# Designing a minibinder for a bacterial DUF6285 protein

How can a small protein cover a greasy surface without stranding the polar groups around it? This site on a bacterial DUF6285 domain-containing protein mixes leucines, isoleucines and a tryptophan with arginines, an aspartate and an asparagine. Burying the former is generally favorable, while the latter need water or a polar partner.

All structures and binding outcomes here are computed predictions, and none has been measured.

The target sequence: MPNSRPVATDLLAIVQEYLETEISPQVSPVHQFQLKIVSRVLSTVRRELHQLPSANEAEAQRLHSLLRREGTLEDLNAELARAIRAGEFAVDDTALLAHLRASIEDALRINNPKWLAPTA

The starting binder: SEVKRILRRTLRRIASVEFDPDDEDGYAEAVEDIAREALRDIDEEDPSDEEVETALLVLLRVLKFSPGPNGGSELITFLMVRVAHASRR

This is the structural model for those sequences.
């Protein structure tokens, strides 16, 4: 059984490094600014490719524990939202809140990891 | 607590909004209005940090996976930022 990581993340890192080290010094300031935005987008995509598979697996396991059923993540998330609206969970249910927090933290870690950094 | 009571009432109100595939924008607006009202009512109760986080987590989950258009919503973005602030120490 192969233990593969996404080859795409390695390829994107190479592209990002080339843009940052070889191209950015060669272009005008307006393009240097645009390349910073491109680099941030590439970093976000790289984090998604690296982190999303394991985040999705963990989410599926938590949803199975909460709902006691199998299904796609799409189906399980829709069912959880329905169950919450229907009052099938106490709003302060410890397992529910832990799941919701973990799900949001995974999303923030992929999209905006600096928002999770300690401020102390 | 009053925050939990507001949340339960809010969830019931959202659950009673009928989804109309011919008026998805109307559905989304109604659900978002209910959520904004809840956030205002909760803020008026001088909630603890834990109560704020609970409210944000529950509302965000329900809004994000509601039927209809909710991708790229300004309210969802606002709630994610507030959750990030509530999670920092």
């Amino acid at each position: 059984m192969p233990n593969s990581r996404p080859v795409a993340t390695d390829l994107l890192a190479i592209v990002q490094e080339y843009l940052e080290t070889e191209i950015s010094p060669q272009v005008s300031p307006v393009h240097q600014f645009q390349l910073k935005i491109v680099s941030r987008v590439l970093s976000t995509v790289r984090r998604e490719l690296h982190q999303l598979p394991s985040a999705n697996e963990a989410e599926a396991q938590r949803l199975h524990s909460l709902l006691r059923r199998e299904g796609t993540l799409e189906d399980l998330n829709a069912e959880l939202a329905r169950a919450i609206r229907a009052g099938e969970f106490a709003v302060d249910d410890t397992a529910l809140l832990a799941h919701l927090r973990a799900s949001i933290e995974d999303a923030l870690r992929i999209n905006n990891p600096k928002w999770l950094a300690p401020t102390a | 607590s009053e925050v939990k009571r507001i949340l339960r009432r809010t969830l019931r109100r959202i659950a009673s909004v009928e989804f109309d595939p011919d008026d998805e924008d109307g559905y989304a607006e109604a659900v978002e209005d209910i959520a904004r009202e809840a956030l205002r009512d909760i803020d008026e109760e001088d909630p603890s940090d834990e109560e704020v986080e609970t409210a944000l987590l529950v509302l965000l989950r329900v809004l994000k996976f509601s039927p209809g258009p909710n991708g790229g919503s300004e309210l969802i973005t606002f709630l994610m930022v507030r959750v990030a602030h509530a999670s920092r120490r």

Mutations are always in the binder, and each variant is built from, and compared with, the best design so far.

## Helix 1, helix 4 and the binder's tail

What does L11G+V83Y+R89H do to affinity, given that L11 rests on target I84, V83 rests on target I104 and R89 has no regular partner? It lowers predicted affinity sharply, and the binder can no longer be placed reliably. Glycine may leave a hole and tyrosine may crowd the interface, but their effects cannot be separated.

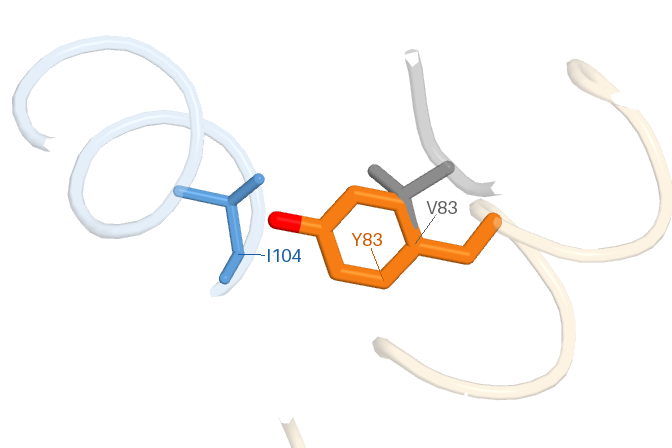
V83Y beside target I104, overlaid on the earlier pose, with the old side chain gray, the new one orange and target residues blue. Each close-up shows one of several predicted models, with close polar atoms joined by dashes; the text counts only contacts that most of the models share.

How does affinity change with R88K, at a helix 4 position that only grazes target W115, A117 and T119? Predicted affinity holds steady, and the starting design stays. Lysine keeps the charge but makes no lasting contact, suggesting that those glancing touches contribute little.

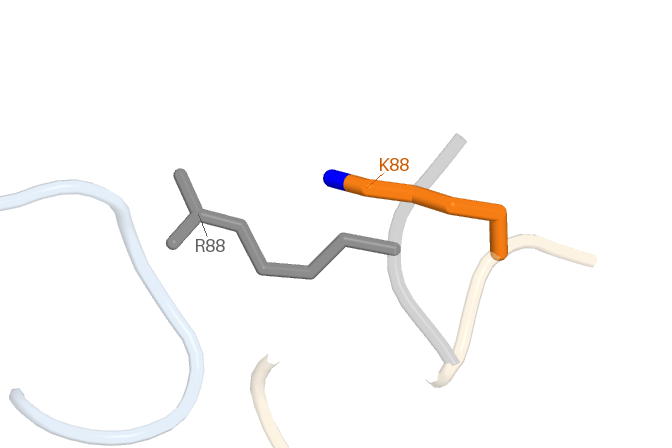
R88K, with the old binder overlaid on the new pose and no target residue near enough to draw.

## Helix 3 and the surface around target N77

What happens to binding with T54A+L60K+R61K? Beforehand, T54 touches target L97 and L60 touches target I104, while R61 hydrogen-bonds to target N77 and S103 and lies against target L80 and L100. Predicted binding deteriorates badly, leaving no trustworthy model of the complex. A charge beside target I104 and altered packing at position 61 are both plausible causes.

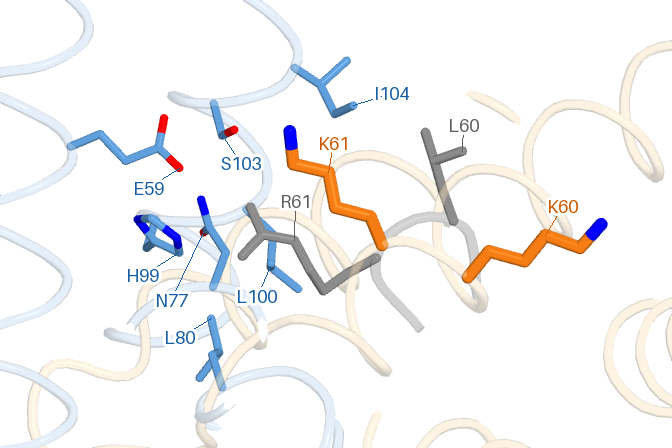
R61K and L60K overlaid on the earlier pose, near target N77, L80, L100, S103 and I104.

What does L11Y+R61Y+R89L do, changing the leucine on target I84, the arginine bonded to target N77 and S103, and the free tail? It greatly lowers predicted affinity, and no dependable pose emerges. The tyrosines may be too bulky together, though no single mutation can be blamed.

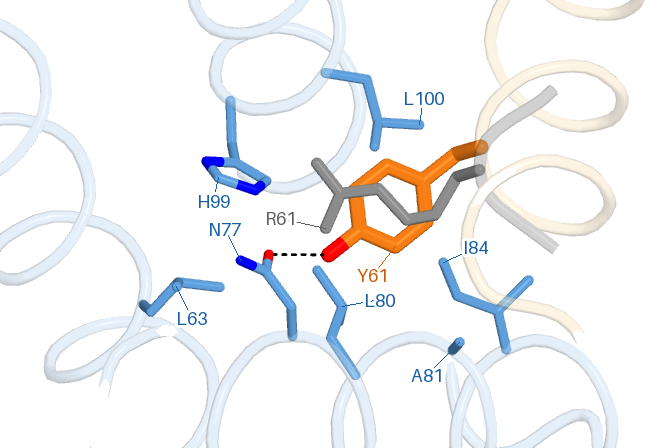
R61Y among target N77, L80, A81, I84 and L100.

How does affinity respond to F65Q, which replaces a ring leaning on target N77? Predicted affinity is essentially unchanged, so the mutation is not kept. Glutamine lies against target N77 and A81, and binder L57 gains contact with target L97. An aromatic ring seems optional here.

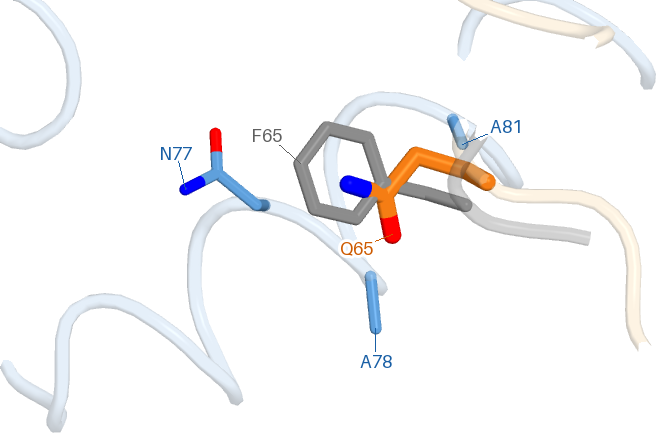
F65Q beside target N77, A78 and A81.

What happens when R61D alone replaces the arginine lying across target L80 and L100? Predicted binding becomes far weaker, with no reliable placement. Aspartate is short, so it probably holds its negative charge against those leucines, whereas arginine offers them a hydrocarbon stem and carries its charge farther out.

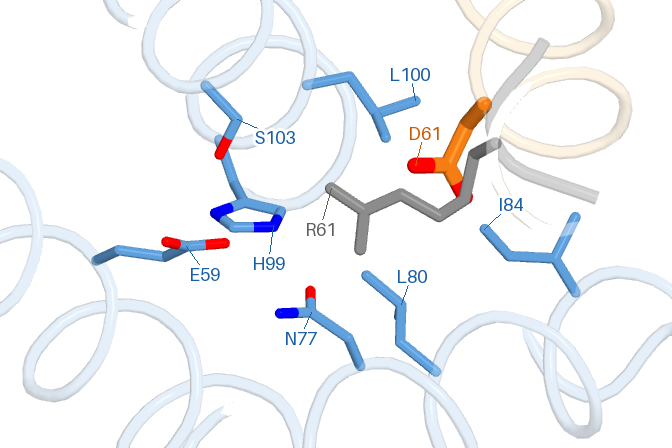
R61D near target E59, N77, L80, L100 and S103.

## Helices 1 and 3, from target I84 to R101

What does R12E do, reversing a helix 1 charge that just brushes target R85? It does nothing meaningful to predicted affinity and is left behind. Glutamate could attract that arginine in principle, but it finds no stable partner in the model.

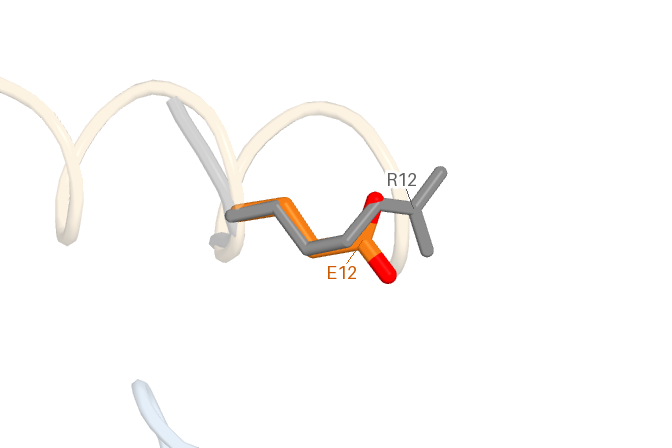
R12E, with no target residue close enough to show.

How does affinity change when L11N alone alters the contact with target I84? Predicted affinity falls steeply, and the pose becomes uncertain. Asparagine is roughly leucine's size, so the likely trouble is polarity: an isoleucine side chain offers its amide no hydrogen bonds to replace those with water.

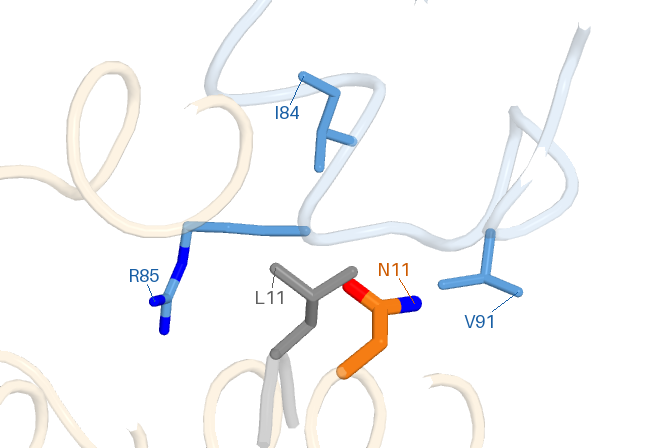
L11N facing target I84, R85 and V91.

What happens with R8K+L57V+F65R, where R8 skims target V91, L57 sits against target L100 and R101, and F65 meets target N77? Predicted binding worsens greatly, and no convincing complex forms. Shorter reach at position 57 or a new charge at 65 could contribute, but the variant isolates neither.

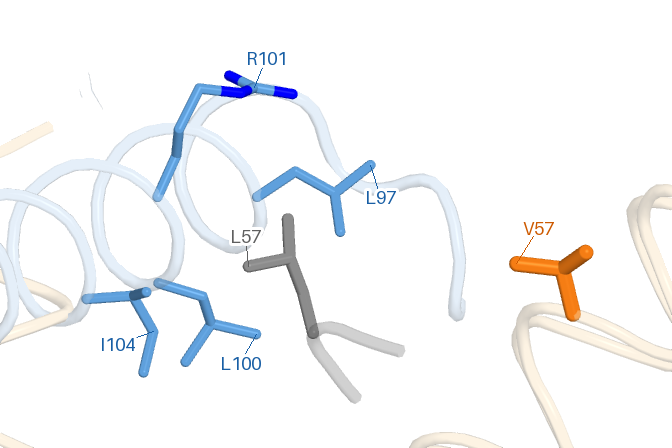
L57V overlaid on the earlier pose, near target L97, L100, R101 and I104.

## Positions off the contact surface

What does E44A+E51D+F78E do, at positions in helices 2, 3 and 4 that have no consistent target contact? It raises predicted affinity, and this variant becomes the best design so far. The new side chains also stay clear of the target, although binder R8 now settles against target V91. The contacts do not clearly explain the gain, and all three mutations are carried forward together.

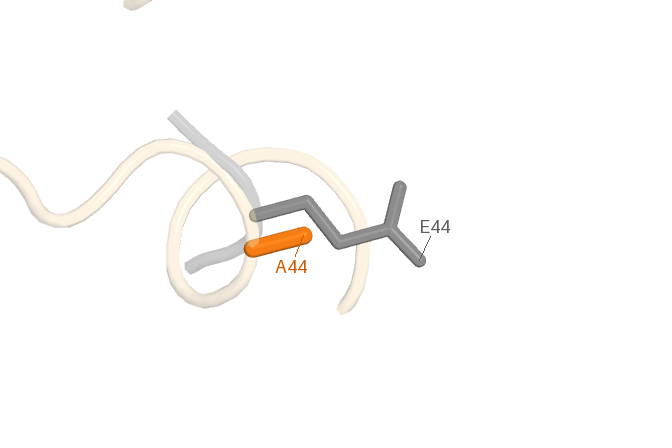
E44A, with no target residue near enough to draw.

How does affinity change with I34A, at a helix 2 position that also lacks a target partner? Predicted affinity holds steady, and I34 stays. Alanine makes no regular contact either. Binder L11 picks up target R85 while binder R8 loses target V91, shifts that appear minor or offsetting.

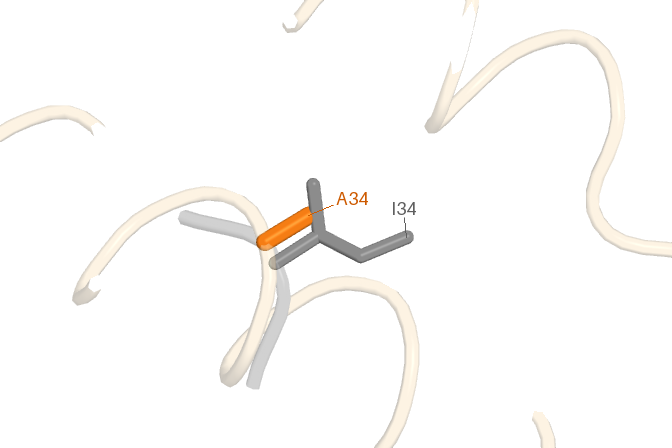
I34A, with no target residue close enough to appear.

## The patch from target N77 to R85

What happens when F65Y adds a hydroxyl to the ring resting on target N77? Binding is expected to stay level, and phenylalanine remains. Tyrosine hydrogen-bonds to target N77 and also touches target A78, but binder R88 loses a hydrogen bond to the backbone of target A117. The new bond may merely offset that loss, or replace one with water.

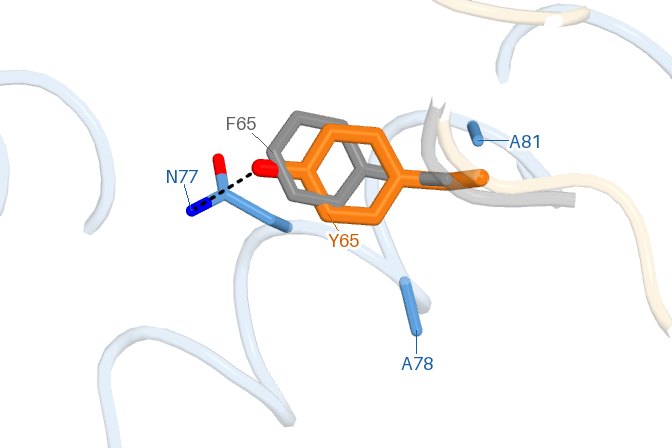
F65Y next to target N77, A78 and A81.

What does I14D+R61Q+A84L do? Going in, binder I14 lies on target R85, binder A84 lies on target W115, and R61 bonds to target N77 and S103 while covering target L80, I84 and L100. Predicted affinity drops sharply, with no credible pose. Lost nonpolar contact at position 14 or crowding at 84 could be responsible, but the three mutations cannot be judged separately here.

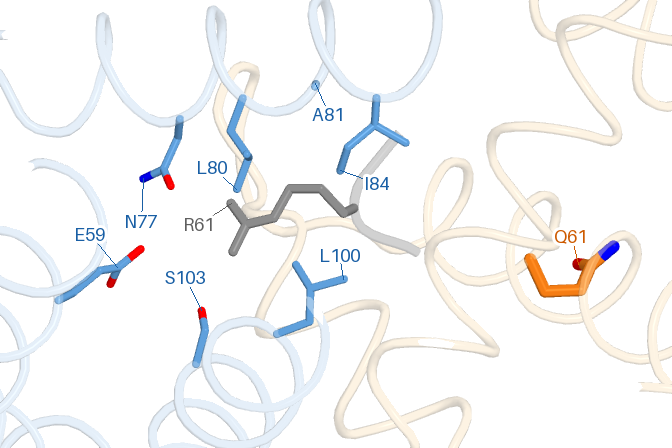
R61Q overlaid on the earlier pose, among target N77, L80, I84, L100 and S103.

How does affinity respond to I14V, which trims one carbon from the side chain on target R85? Predicted affinity falls a long way, and the binder's placement becomes unreliable. Isoleucine's full length may be needed to reach the arginine's hydrocarbon stem or to brace helix 1.

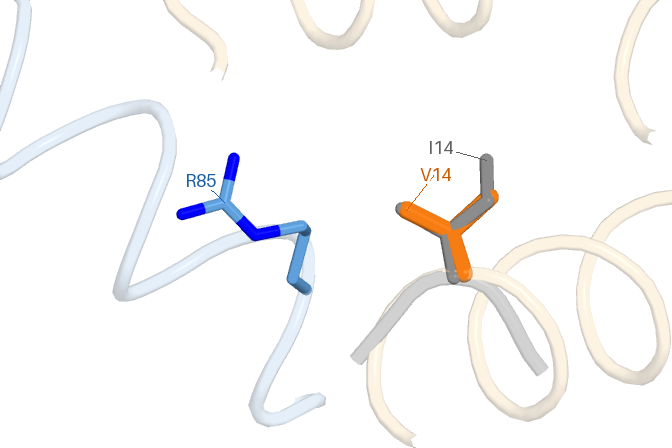
I14V beside target R85.

What happens with L11V, a smaller nonpolar partner for target I84? Predicted binding deteriorates markedly. Valine still touches target I84 and adds target R85, but binder I14 loses its own contact with that arginine. The shorter, branched side chain may shift how helix 1 sits, so being nonpolar seems insufficient.

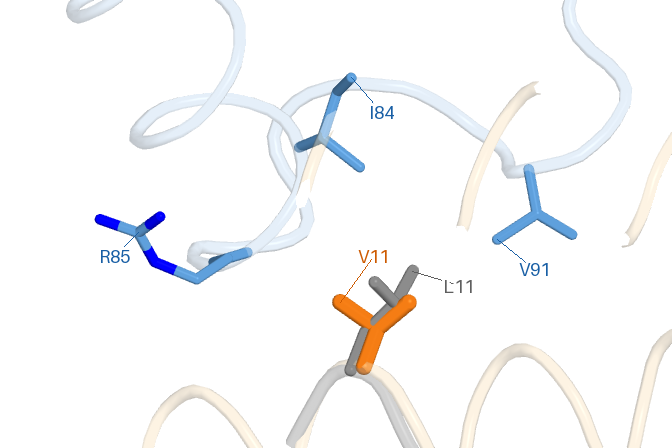
L11V near target I84, R85 and V91.

What does R61Q do by itself, replacing the arginine that bonds to target N77 and S103 over target L80, I84 and L100? It raises predicted affinity and joins the best design so far. Glutamine hydrogen-bonds to both the side chain and backbone of target N77, keeps the nonpolar contacts and adds target A81, while binder L57 reaches target I104. A neutral side chain is probably easier to bury here than a charged one. The earlier loss with I14D+R61Q+A84L therefore points toward I14D, A84L or both.

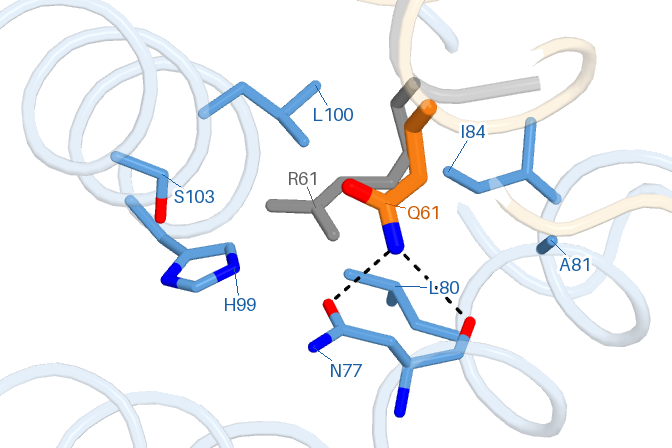
R61Q surrounded by target N77, L80, A81, I84 and L100.

How does affinity change when Q61F swaps that amide, bonded to target N77, for a ring? Predicted affinity holds steady, and glutamine is retained. Phenylalanine lies against the same target residues without hydrogen bonds. Elsewhere, binder S87 bonds to target E105 and binder R88 to the backbone of target A117, while binder L57 and M80 lose target I104. Nonpolar burial may compensate for the lost bonds, consistent with a preference for neutral side chains.

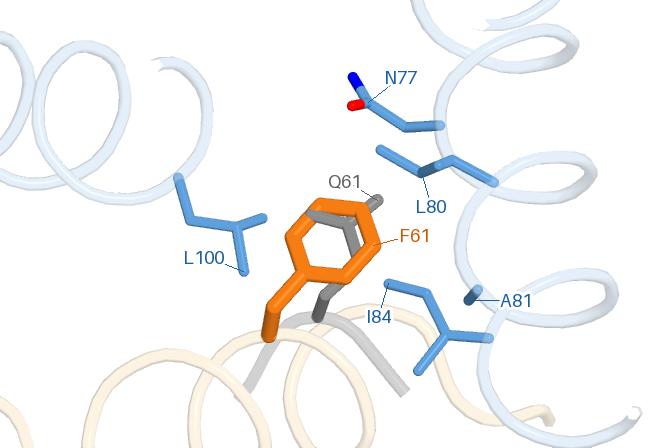
Q61F among target N77, L80, A81, I84 and L100.

## Helix 3 against target L100 and I104

What happens when L57V alone shortens the leucine touching target L100, R101 and I104? Predicted binding stays level, and leucine is kept. Valine gives up target R101 but still meets target L100 and I104, which seems sufficient. This casts suspicion on the other mutations in R8K+L57V+F65R, although that variant comes from a different parent design.

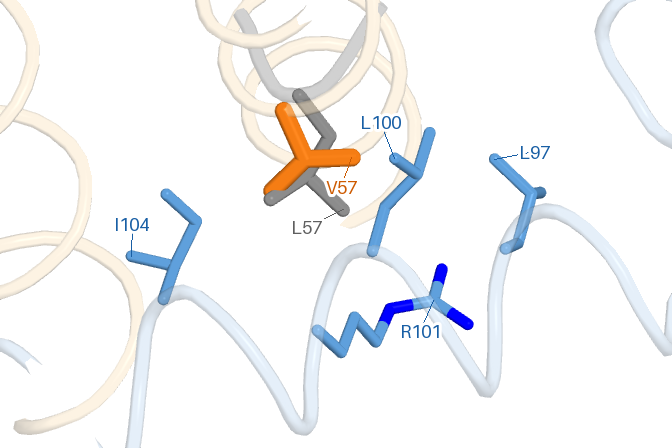
L57V beside target L97, L100, R101 and I104.

## The whole interface

The best design overall carries E44A+E51D+R61Q+F78E. It is predicted to bind far better than the starting binder, and its interface is modelled with confidence.

The final sequence: SEVKRILRRTLRRIASVEFDPDDEDGYAEAVEDIAREALRDIDAEDPSDEDVETALLVLLQVLKFSPGPNGGSELITELMVRVAHASRR

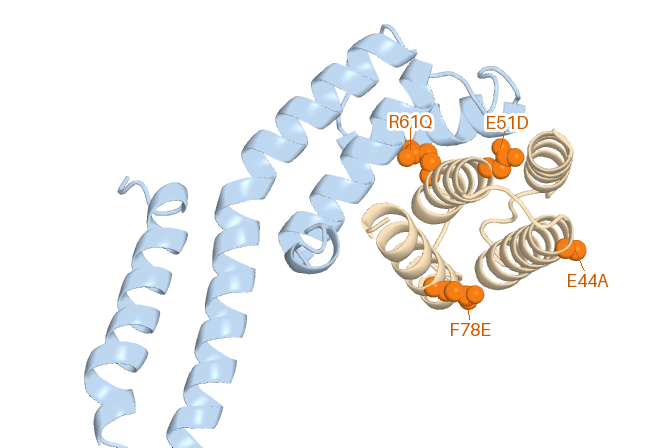
The final complex, with the target pale blue, the binder pale orange and the side chains that differ from the start as orange spheres.

What does this target want from a binder? On helix 1, the predictions favor closely fitted nonpolar side chains: leucine at 11 against target I84 and isoleucine at 14 against target R85. Even valine is costly at either position, as is asparagine at 11.

On helix 3, they favor a sizeable neutral residue at 61, either glutamine bonding to target N77 or phenylalanine covering the same patch, and they strongly disfavor aspartate. Position 57 accepts leucine or valine, and 65 accepts phenylalanine, tyrosine or glutamine.

In the final model, binder L60, M80, V81, V83 and A84 cover target I104, L108 and W115, while salt bridges join binder K4 to target D92 and binder E53 to target R101. None of these positions is tested alone, but charge at 60 and extra bulk at 83 or 84 appear only in variants with much weaker predicted binding, so they call for caution. Peripheral positions 12 and 88 tolerate the changes tried, and the predicted gain from E44A+E51D+F78E suggests that positions off the contact surface are also worth exploring.